Side-chain preferences of a nanobody against a bacterial RidA family protein

The target is a bacterial protein of the RidA family. The modelled site is largely helical, mixing charged and polar side chains with a few hydrophobic ones, and takes in neighbouring loops. All structures and binding effects described here are computed predictions rather than experimental findings.

Target sequence: MFKPISTNQAPAAIGPYSQAVDLGNMLFISGQIPLDPNTMEFVSEDIEAQTHQVMKNVGAILKEAGLDYQHLAKASIFLDSMDDFSKVNDIYASYLSEPYPARAAVEVSRLPKGAKVEIEAIAVKN

Starting nanobody sequence: QVQLVESGGGLVQPGRSLRLSCAASGYTISGEGMAWYRQAPGKQRELVASITNSGRAYYADSVKGRFTISRDNGKNTVYLQMNSLKPEDTAVYYCNVPSKDYWGQGTQVTVSS

Modelled complex:
């Protein structure tokens, strides 16, 4: 039923999950945190750099599935602090073009490994 | 077909300035997000500055106040003005188009006395 997607250009799945699963017309992308796929460490403590890396990780997974950012239909943005929202939103938008995906943005108590931002996404192939 | 060509790197003494240019061909950068990254030997590539498609600039904390990203859409070029250079700024600097993941070949900046 599901076809797992895996690429070494995004952080390896370390645990009981896939980087993404392909359902045929839809791709469910696991939440990405700002890990460098080569070192598996955060690229920076800076929210700007973290947001760029999260988007690049999403992009690498999309590319492995034969897609790009314009195929995103839904994005969920999880923030360590809502004070970062305007910076995150502005950088996030620079990866996209109209029409934009559906979106939620929320503040959470903690993110994995102390990340400041995590983004999970759904893409549609048509 | 698409090319990003960085220039303006070189050897400079600490405290001096350099201006890097990234000329795009085969792709129009007007209204695009653009970014500068750098990579020192043996280190991972790191974000230096970005300018979003709305025109707002963001900087890594290590360069904030010293570096300025800008663009000239008429010349299809993005710039990085690098003031008060330090030895830790020594790296190959790359231009990037985030939305398409286009990269230039890089220009070397060396800050040494």
């Amino acid at each position: 039923m599901f076809k797992p997607i895996s690429t070494n250009q995004a952080p390896a799945a370390i645990g009981p999950y896939s980087q993404a699963v392909d359902l045929g017309n839809m791709l469910f992308i696991s939440g990405q945190i700002p890990l460098d796929p080569n070192t598996m460490e955060f690229v920076s403590e800076d929210i700007e750099a973290q947001t760029h890396q999260v988007m690049k990780n999403v992009g690498a997974i999309l590319k492995e599935a034969g897609l790009d950012y314009q195929h995103l239909a839904k994005a969920s943005i999880f923030l360590d602090s809502m004070d970062d929202f305007s910076k995150v939103n502005d950088i996030y938008a620079s990866y996209l073009s109209e029409p934009y995906p559906a979106r939620a943005a929320v503040e959470v108590s903690r993110l994995p490994k102390g990340a400041k931002v995590e983004i999970e996404a759904i893409a549609v192939k048509n | 077909q698409v090319q990003l060509v960085e220039s303006g790197g070189g050897l400079v003494q600490p405290g001096r300035s350099l201006r890097l240019s990234c000329a795009a061909s085969g792709y129009t950068i007007s209204g695009e997000g653009m970014a500068w990254y750098r990579q020192a030997p043996g280190k991972q590539r790191e974000l230096v500055a970005s300018i979003t498609n709305s025109g707002r600039a963001y900087y890594a904390d290590s360069v904030k106040g010293r570096f300025t990203i800008s663009r000239d859409n008429g010349k299809n070029t993005v710039y990085l003005q690098m003031n008060s250079l330090k030895p830790e700024d020594t790296a190959v600097y790359y231009c990037n188009v985030p939305s398409k993941d286009y990269w230039g070949q890089g220009t070397q900046v060396t800050v040494s006395s």

Residues are numbered sequentially along each chain, not by an antibody scheme. Every mutation is in the nanobody, and each candidate is built on and compared with the baseline, the best design up to that point.

The first candidate changes Ser50 to Gly in CDR2, where the serine hydrogen-bonds to and lies against target His52. The predicted call is no real difference, and the baseline stays. Glycine makes no steady contact, but nanobody Tyr58 now hydrogen-bonds to His52 and Arg56 pairs with target Glu48, which may offset this and other losses.

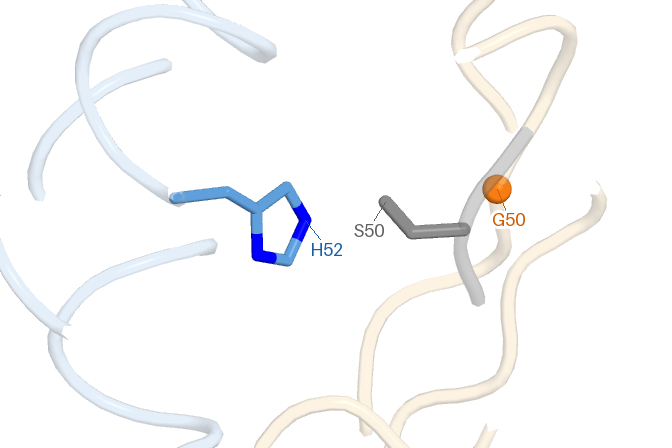
Ser50 to Gly beside target His52, with the old side chain in gray, the new in orange and target residues in blue. Throughout, dashed lines are the polar contacts of just the one model drawn; the discussion ignores those that don't recur across predictions.

The next pairs Tyr58 to Trp in CDR2 with Asp101 to Thr in CDR3. The tyrosine rests on target Glu48, Lys87, Asp90 and Ile91 and hydrogen-bonds to Asp90, while the aspartate grazes target Lys56. The takeaway is that predicted binding deteriorates sharply. No reliable complex emerges. Tryptophan is bulkier and lacks the hydroxyl, but neither mutation can be blamed individually.

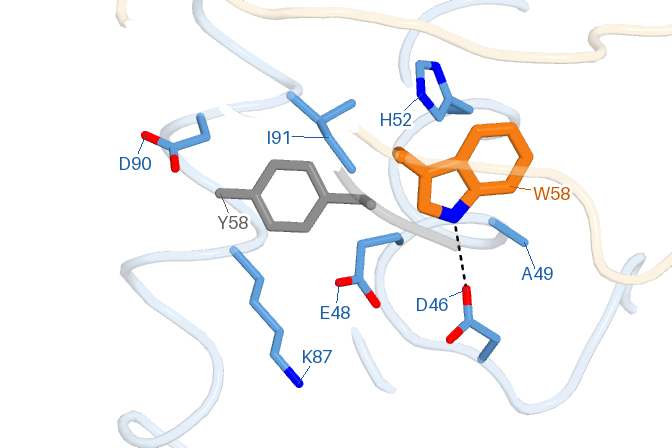
Tyr58 to Trp among target Glu48, Lys87, Asp90 and Ile91.

Gly33 to Ala in CDR1 is tried with Thr52 to Ser in CDR2. The glycine brushes target Ser94, and the threonine both touches and hydrogen-bonds to target Asp90. Predicted affinity is severely compromised. The model cannot place this nanobody with confidence, leaving open whether the added methyl group or the removed one matters more.

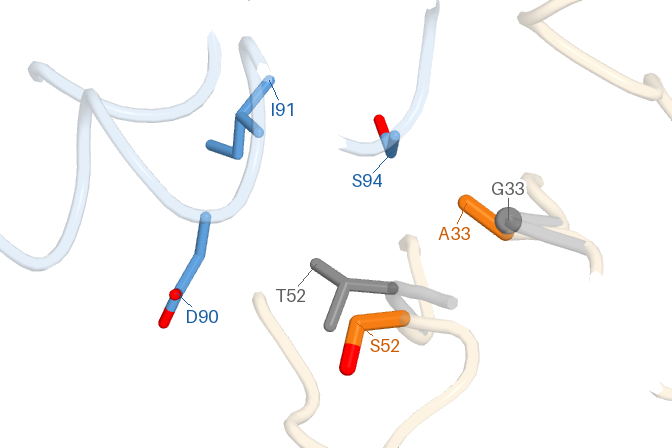
Thr52 to Ser and Gly33 to Ala near target Asp90, Ile91 and Ser94.

Ser99 to Gly removes a CDR3 side chain from a residue lying against target Tyr95. Following this mutation, the nanobody is expected to bind much less tightly. No dependable pose is found; glycine may both give up that contact and loosen the short loop.

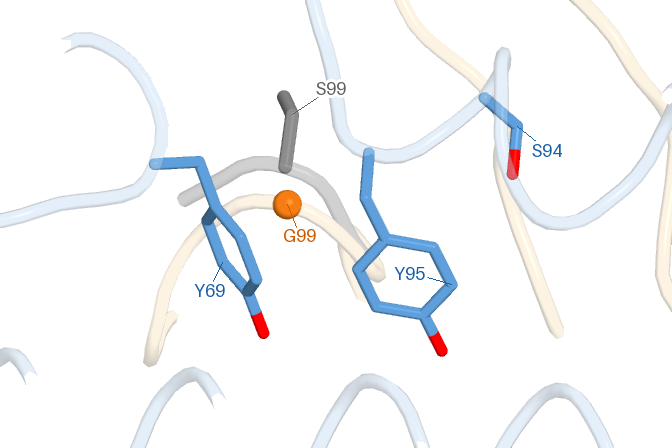
Ser99 to Gly near target Tyr69, Ser94 and Tyr95.

Pro98 to Leu alters the adjacent CDR3 residue, which also contacts target Tyr95. The variant is predicted to associate far more readily and becomes the baseline. Leucine spans target His52, Ser94 and Tyr95, and nanobody Asn53 settles against Ser94, although Asp61 loses its backbone hydrogen bond to target Asp46. The longer hydrophobic side chain probably fills space between the two target rings that proline leaves empty.

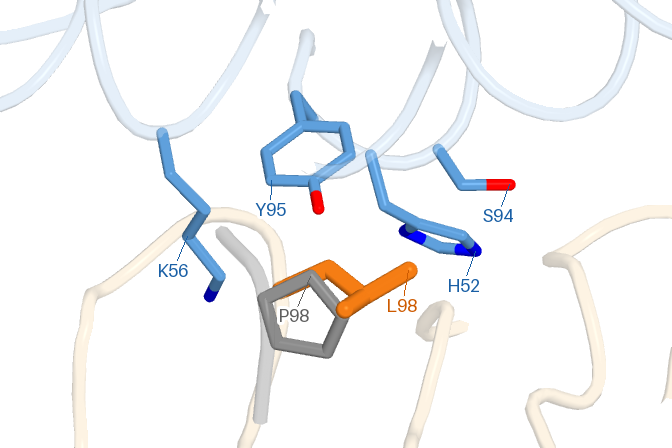
Pro98 to Leu among target His52, Lys56, Ser94 and Tyr95.

Leu98 to Ile substitutes an isomer at this contact with target His52, Ser94 and Tyr95. The computed call is much worse. Isoleucine keeps Ser94 and Tyr95 but misses His52, and nanobody Thr52 loses its hydrogen bond to target Asp90. Branching next to the backbone seems to be the wrong shape here, despite similar hydrophobicity.

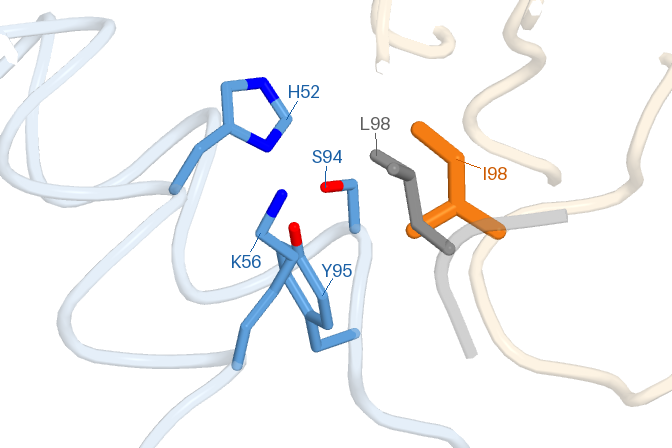
Leu98 to Ile among target His52, Lys56, Ser94 and Tyr95.

Arg56 to His and Tyr58 to Arg come together in CDR2. In this baseline Arg56 only skims target Asp90, while Tyr58 hydrogen-bonds to it and rests on Glu48, Lys87 and Ile91. The modelled result is that binding deteriorates. His56 remains marginal, and Arg58 keeps the tyrosine's neighbours and forms a salt bridge with Asp90, but nanobody Thr52 loses its bond to that residue. The new charge pair apparently does not make up for the other changes.

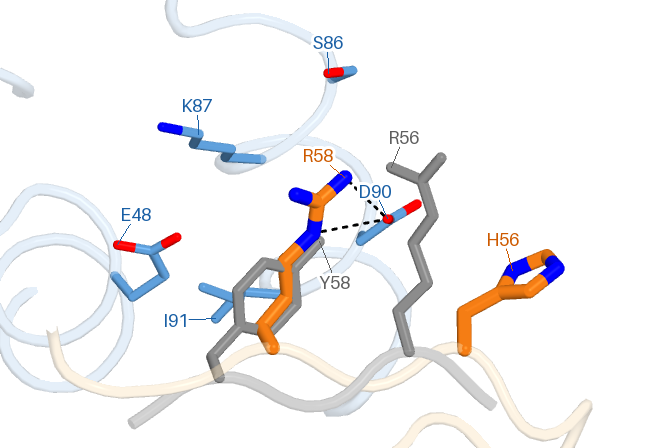
Tyr58 to Arg and Arg56 to His near target Glu48, Lys87, Asp90 and Ile91.

Another candidate combines Gly33 to Lys, at the faint contact with target Ser94, and Leu98 to Ile, against target His52, Ser94 and Tyr95. Affinity is predicted to be heavily compromised. No credible complex is obtained. Isoleucine is already costly alone, so the lysine's share is uncertain.

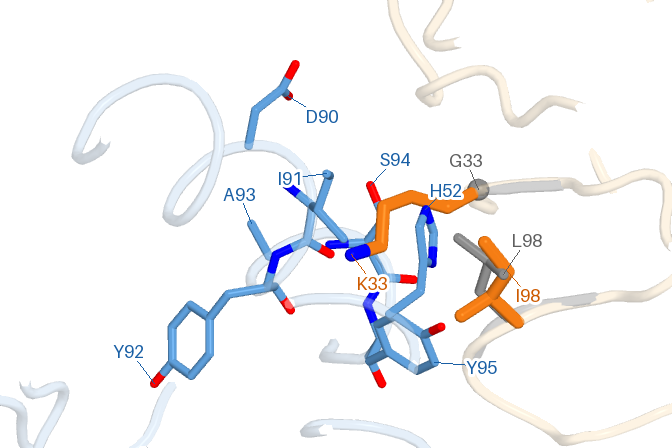
Leu98 to Ile and Gly33 to Lys, overlaid on the baseline pose near target His52, Ser94 and Tyr95.

Lys100 to Arg retains the positive charge of a CDR3 residue that just reaches target Gln70. With this mutation, the nanobody is expected to bind far less tightly. Arginine lies more fully against Gln70, but nanobody Asn53 leaves target Ser94, and Tyr58 loses target Ile91 and its hydrogen bond to Asp90. A peripheral gain may be shifting CDR2 off its central contacts.

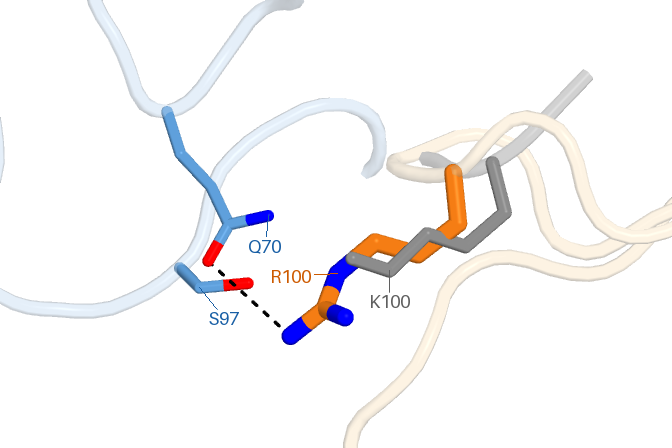
Lys100 to Arg near target Gln70 and Ser97.

Gly31 to Lys, at a CDR1 position with no stable contact, accompanies Leu98 to Met, at the contact with target His52, Ser94 and Tyr95. This variant associates less readily in the model. Lys31 finds no partner and methionine reaches all three residues, yet nanobody Asn53 and Tyr58 suffer the same losses as in the preceding candidate. Flexible methionine may seat the nanobody less precisely, though the lysine could also contribute.

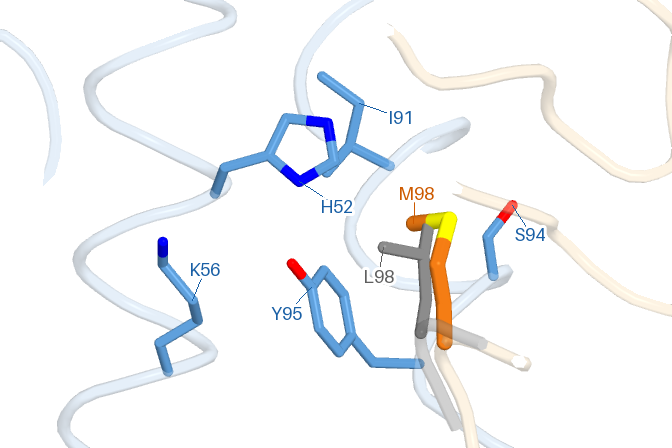
Leu98 to Met among target His52, Lys56, Ile91, Ser94 and Tyr95.

Gly33 to Arg places a long, charged side chain where glycine lightly meets target Ser94. The predicted verdict is much worse. The model finds no convincing arrangement, plausibly because there is too little room against the target helix.

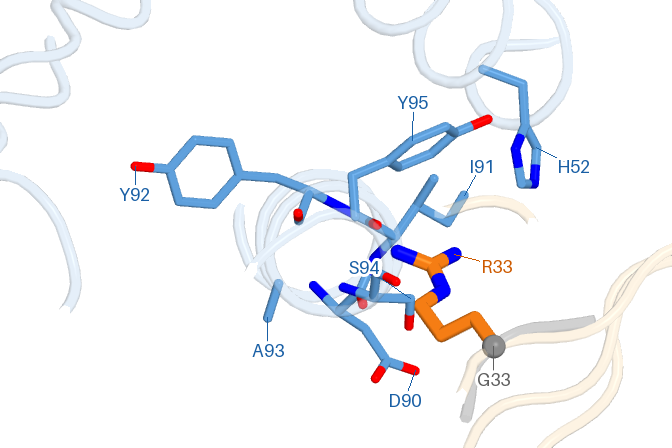
Gly33 to Arg, overlaid on the baseline pose near target His52 and the stretch from Asp90 to Tyr95.

Gly33 to Ala, now on its own, adds only a methyl group beside target Ser94. The takeaway is a steep fall in predicted binding. Alanine does press against Ser94, but nanobody Tyr58 loses target Ile91 and its hydrogen bond to Asp90. Since every substitution tried here fares badly, the position probably needs glycine's small size or its backbone freedom.

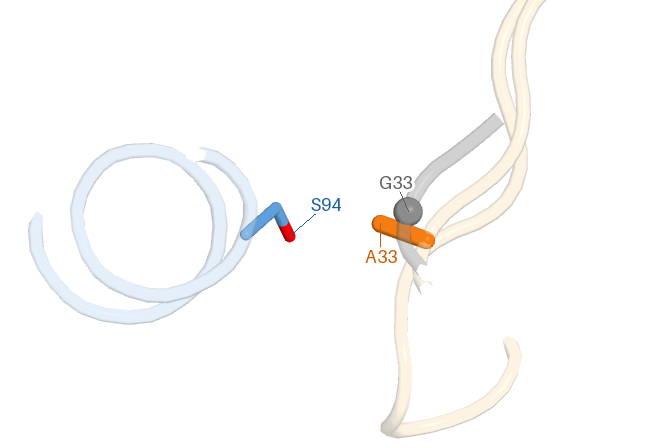
Gly33 to Ala beside target Ser94.

Arg56 to Asn is paired with Lys100 to Ser, replacing two basic residues that only graze target Asp90 and Gln70, respectively. Predicted affinity is improved, and this candidate becomes the baseline. Asn56 sits against Asp90 and hydrogen-bonds to it, Ser100 makes no lasting contact, and nanobody Asp101 gains a salt bridge with target Lys56. The short amide may suit Asp90, and removing the neighbouring lysine may free Asp101, but the two effects cannot be separated.

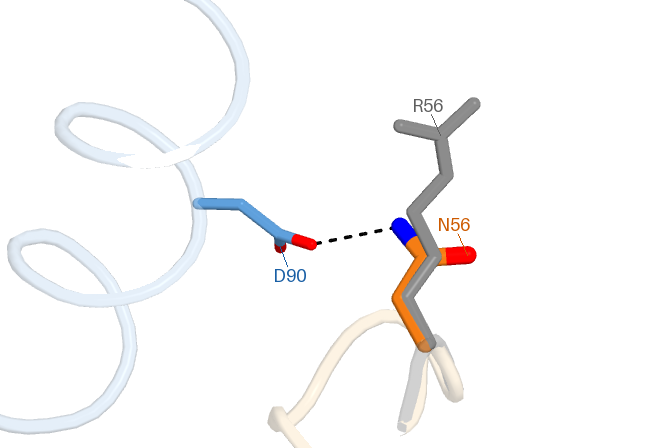
Arg56 to Asn beside target Asp90.

Asp101 to Pro changes the CDR3 residue now paired with target Lys56. Following this mutation, the nanobody is expected to bind much more weakly. No trustworthy pose results. Proline removes the charge and restricts the backbone, and both probably matter.

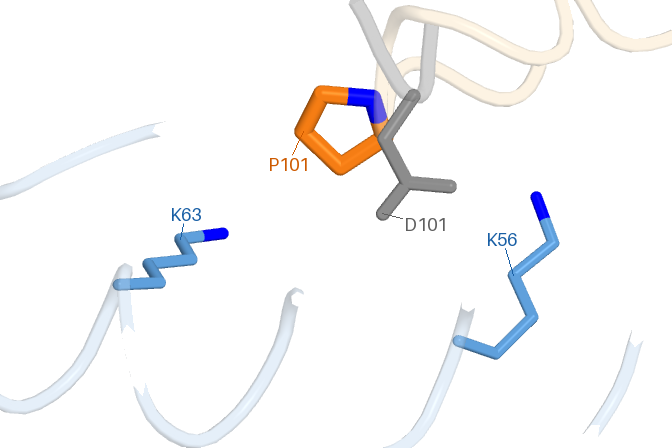
Asp101 to Pro, overlaid on the baseline pose near target Lys56 and Lys63.

Leu98 to Pro restores the starting residue where leucine meets target His52, Ser94 and Tyr95. The variant is predicted to associate far less readily. Proline keeps only Tyr95, and nanobody Asn53 loses a hydrogen bond to the backbone of target Ala93. Leucine's reach thus seems to matter in this background too.

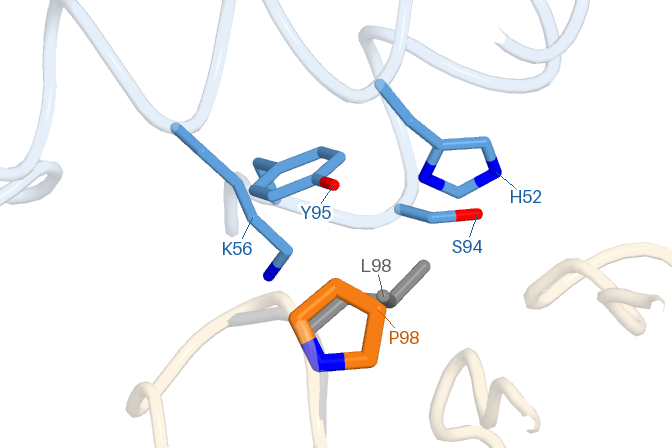
Leu98 to Pro among target His52, Lys56, Ser94 and Tyr95.

Asp101 to Gln puts a longer, neutral side chain at the salt bridge with target Lys56. The computed call is worse. Glutamine lies against target Tyr69 instead, and nanobody Gln44 loses contact with target Thr39. The lost charge pair is the likely cost, milder than with proline perhaps because the backbone stays unconstrained.

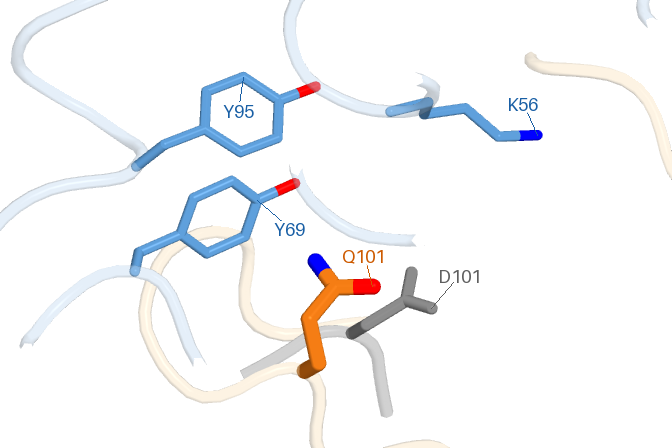
Asp101 to Gln near target Lys56, Tyr69 and Tyr95.

The best design overall carries Pro98 to Leu, Arg56 to Asn and Lys100 to Ser. It is predicted to bind far better than the starting nanobody, with a confidently modelled interface.

Final nanobody sequence: QVQLVESGGGLVQPGRSLRLSCAASGYTISGEGMAWYRQAPGKQRELVASITNSGNAYYADSVKGRFTISRDNGKNTVYLQMNSLKPEDTAVYYCNVLSSDYWGQGTQVTVSS

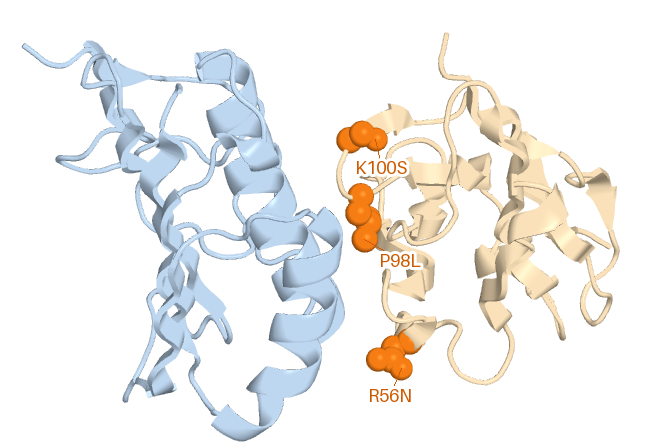
The final complex, with the target in pale blue, the nanobody in pale orange and the side chains that differ from the start as orange spheres.

The predictions favor a binder that covers target His52, Ser94 and Tyr95 with a hydrophobic side chain of the right shape, leucine at position 98 being the best tried, with Ser99 alongside on Tyr95. They also favor neutral hydrogen-bond donors around target Asp90, supplied by nanobody Thr52, Ser54, Asn56 and Tyr58, whose ring also covers target Glu48, Lys87 and Ile91. Target Lys56 is best met by an acidic residue, Asp101, supported by nanobody Asn96 and Tyr37. Nanobody Asn53 bonds to target Ala93 and Ser94, while framework Gln44 and Leu47 complete the interface, untested by mutation. Ser50 appears dispensable.

The models disfavor a side chain at nanobody position 33, isoleucine or proline at 98, glycine at 99, arginine at 100 and loss of the charge at 101. An added contact or salt bridge does not by itself raise predicted affinity when the hydrogen bonds around target Asp90 are disturbed.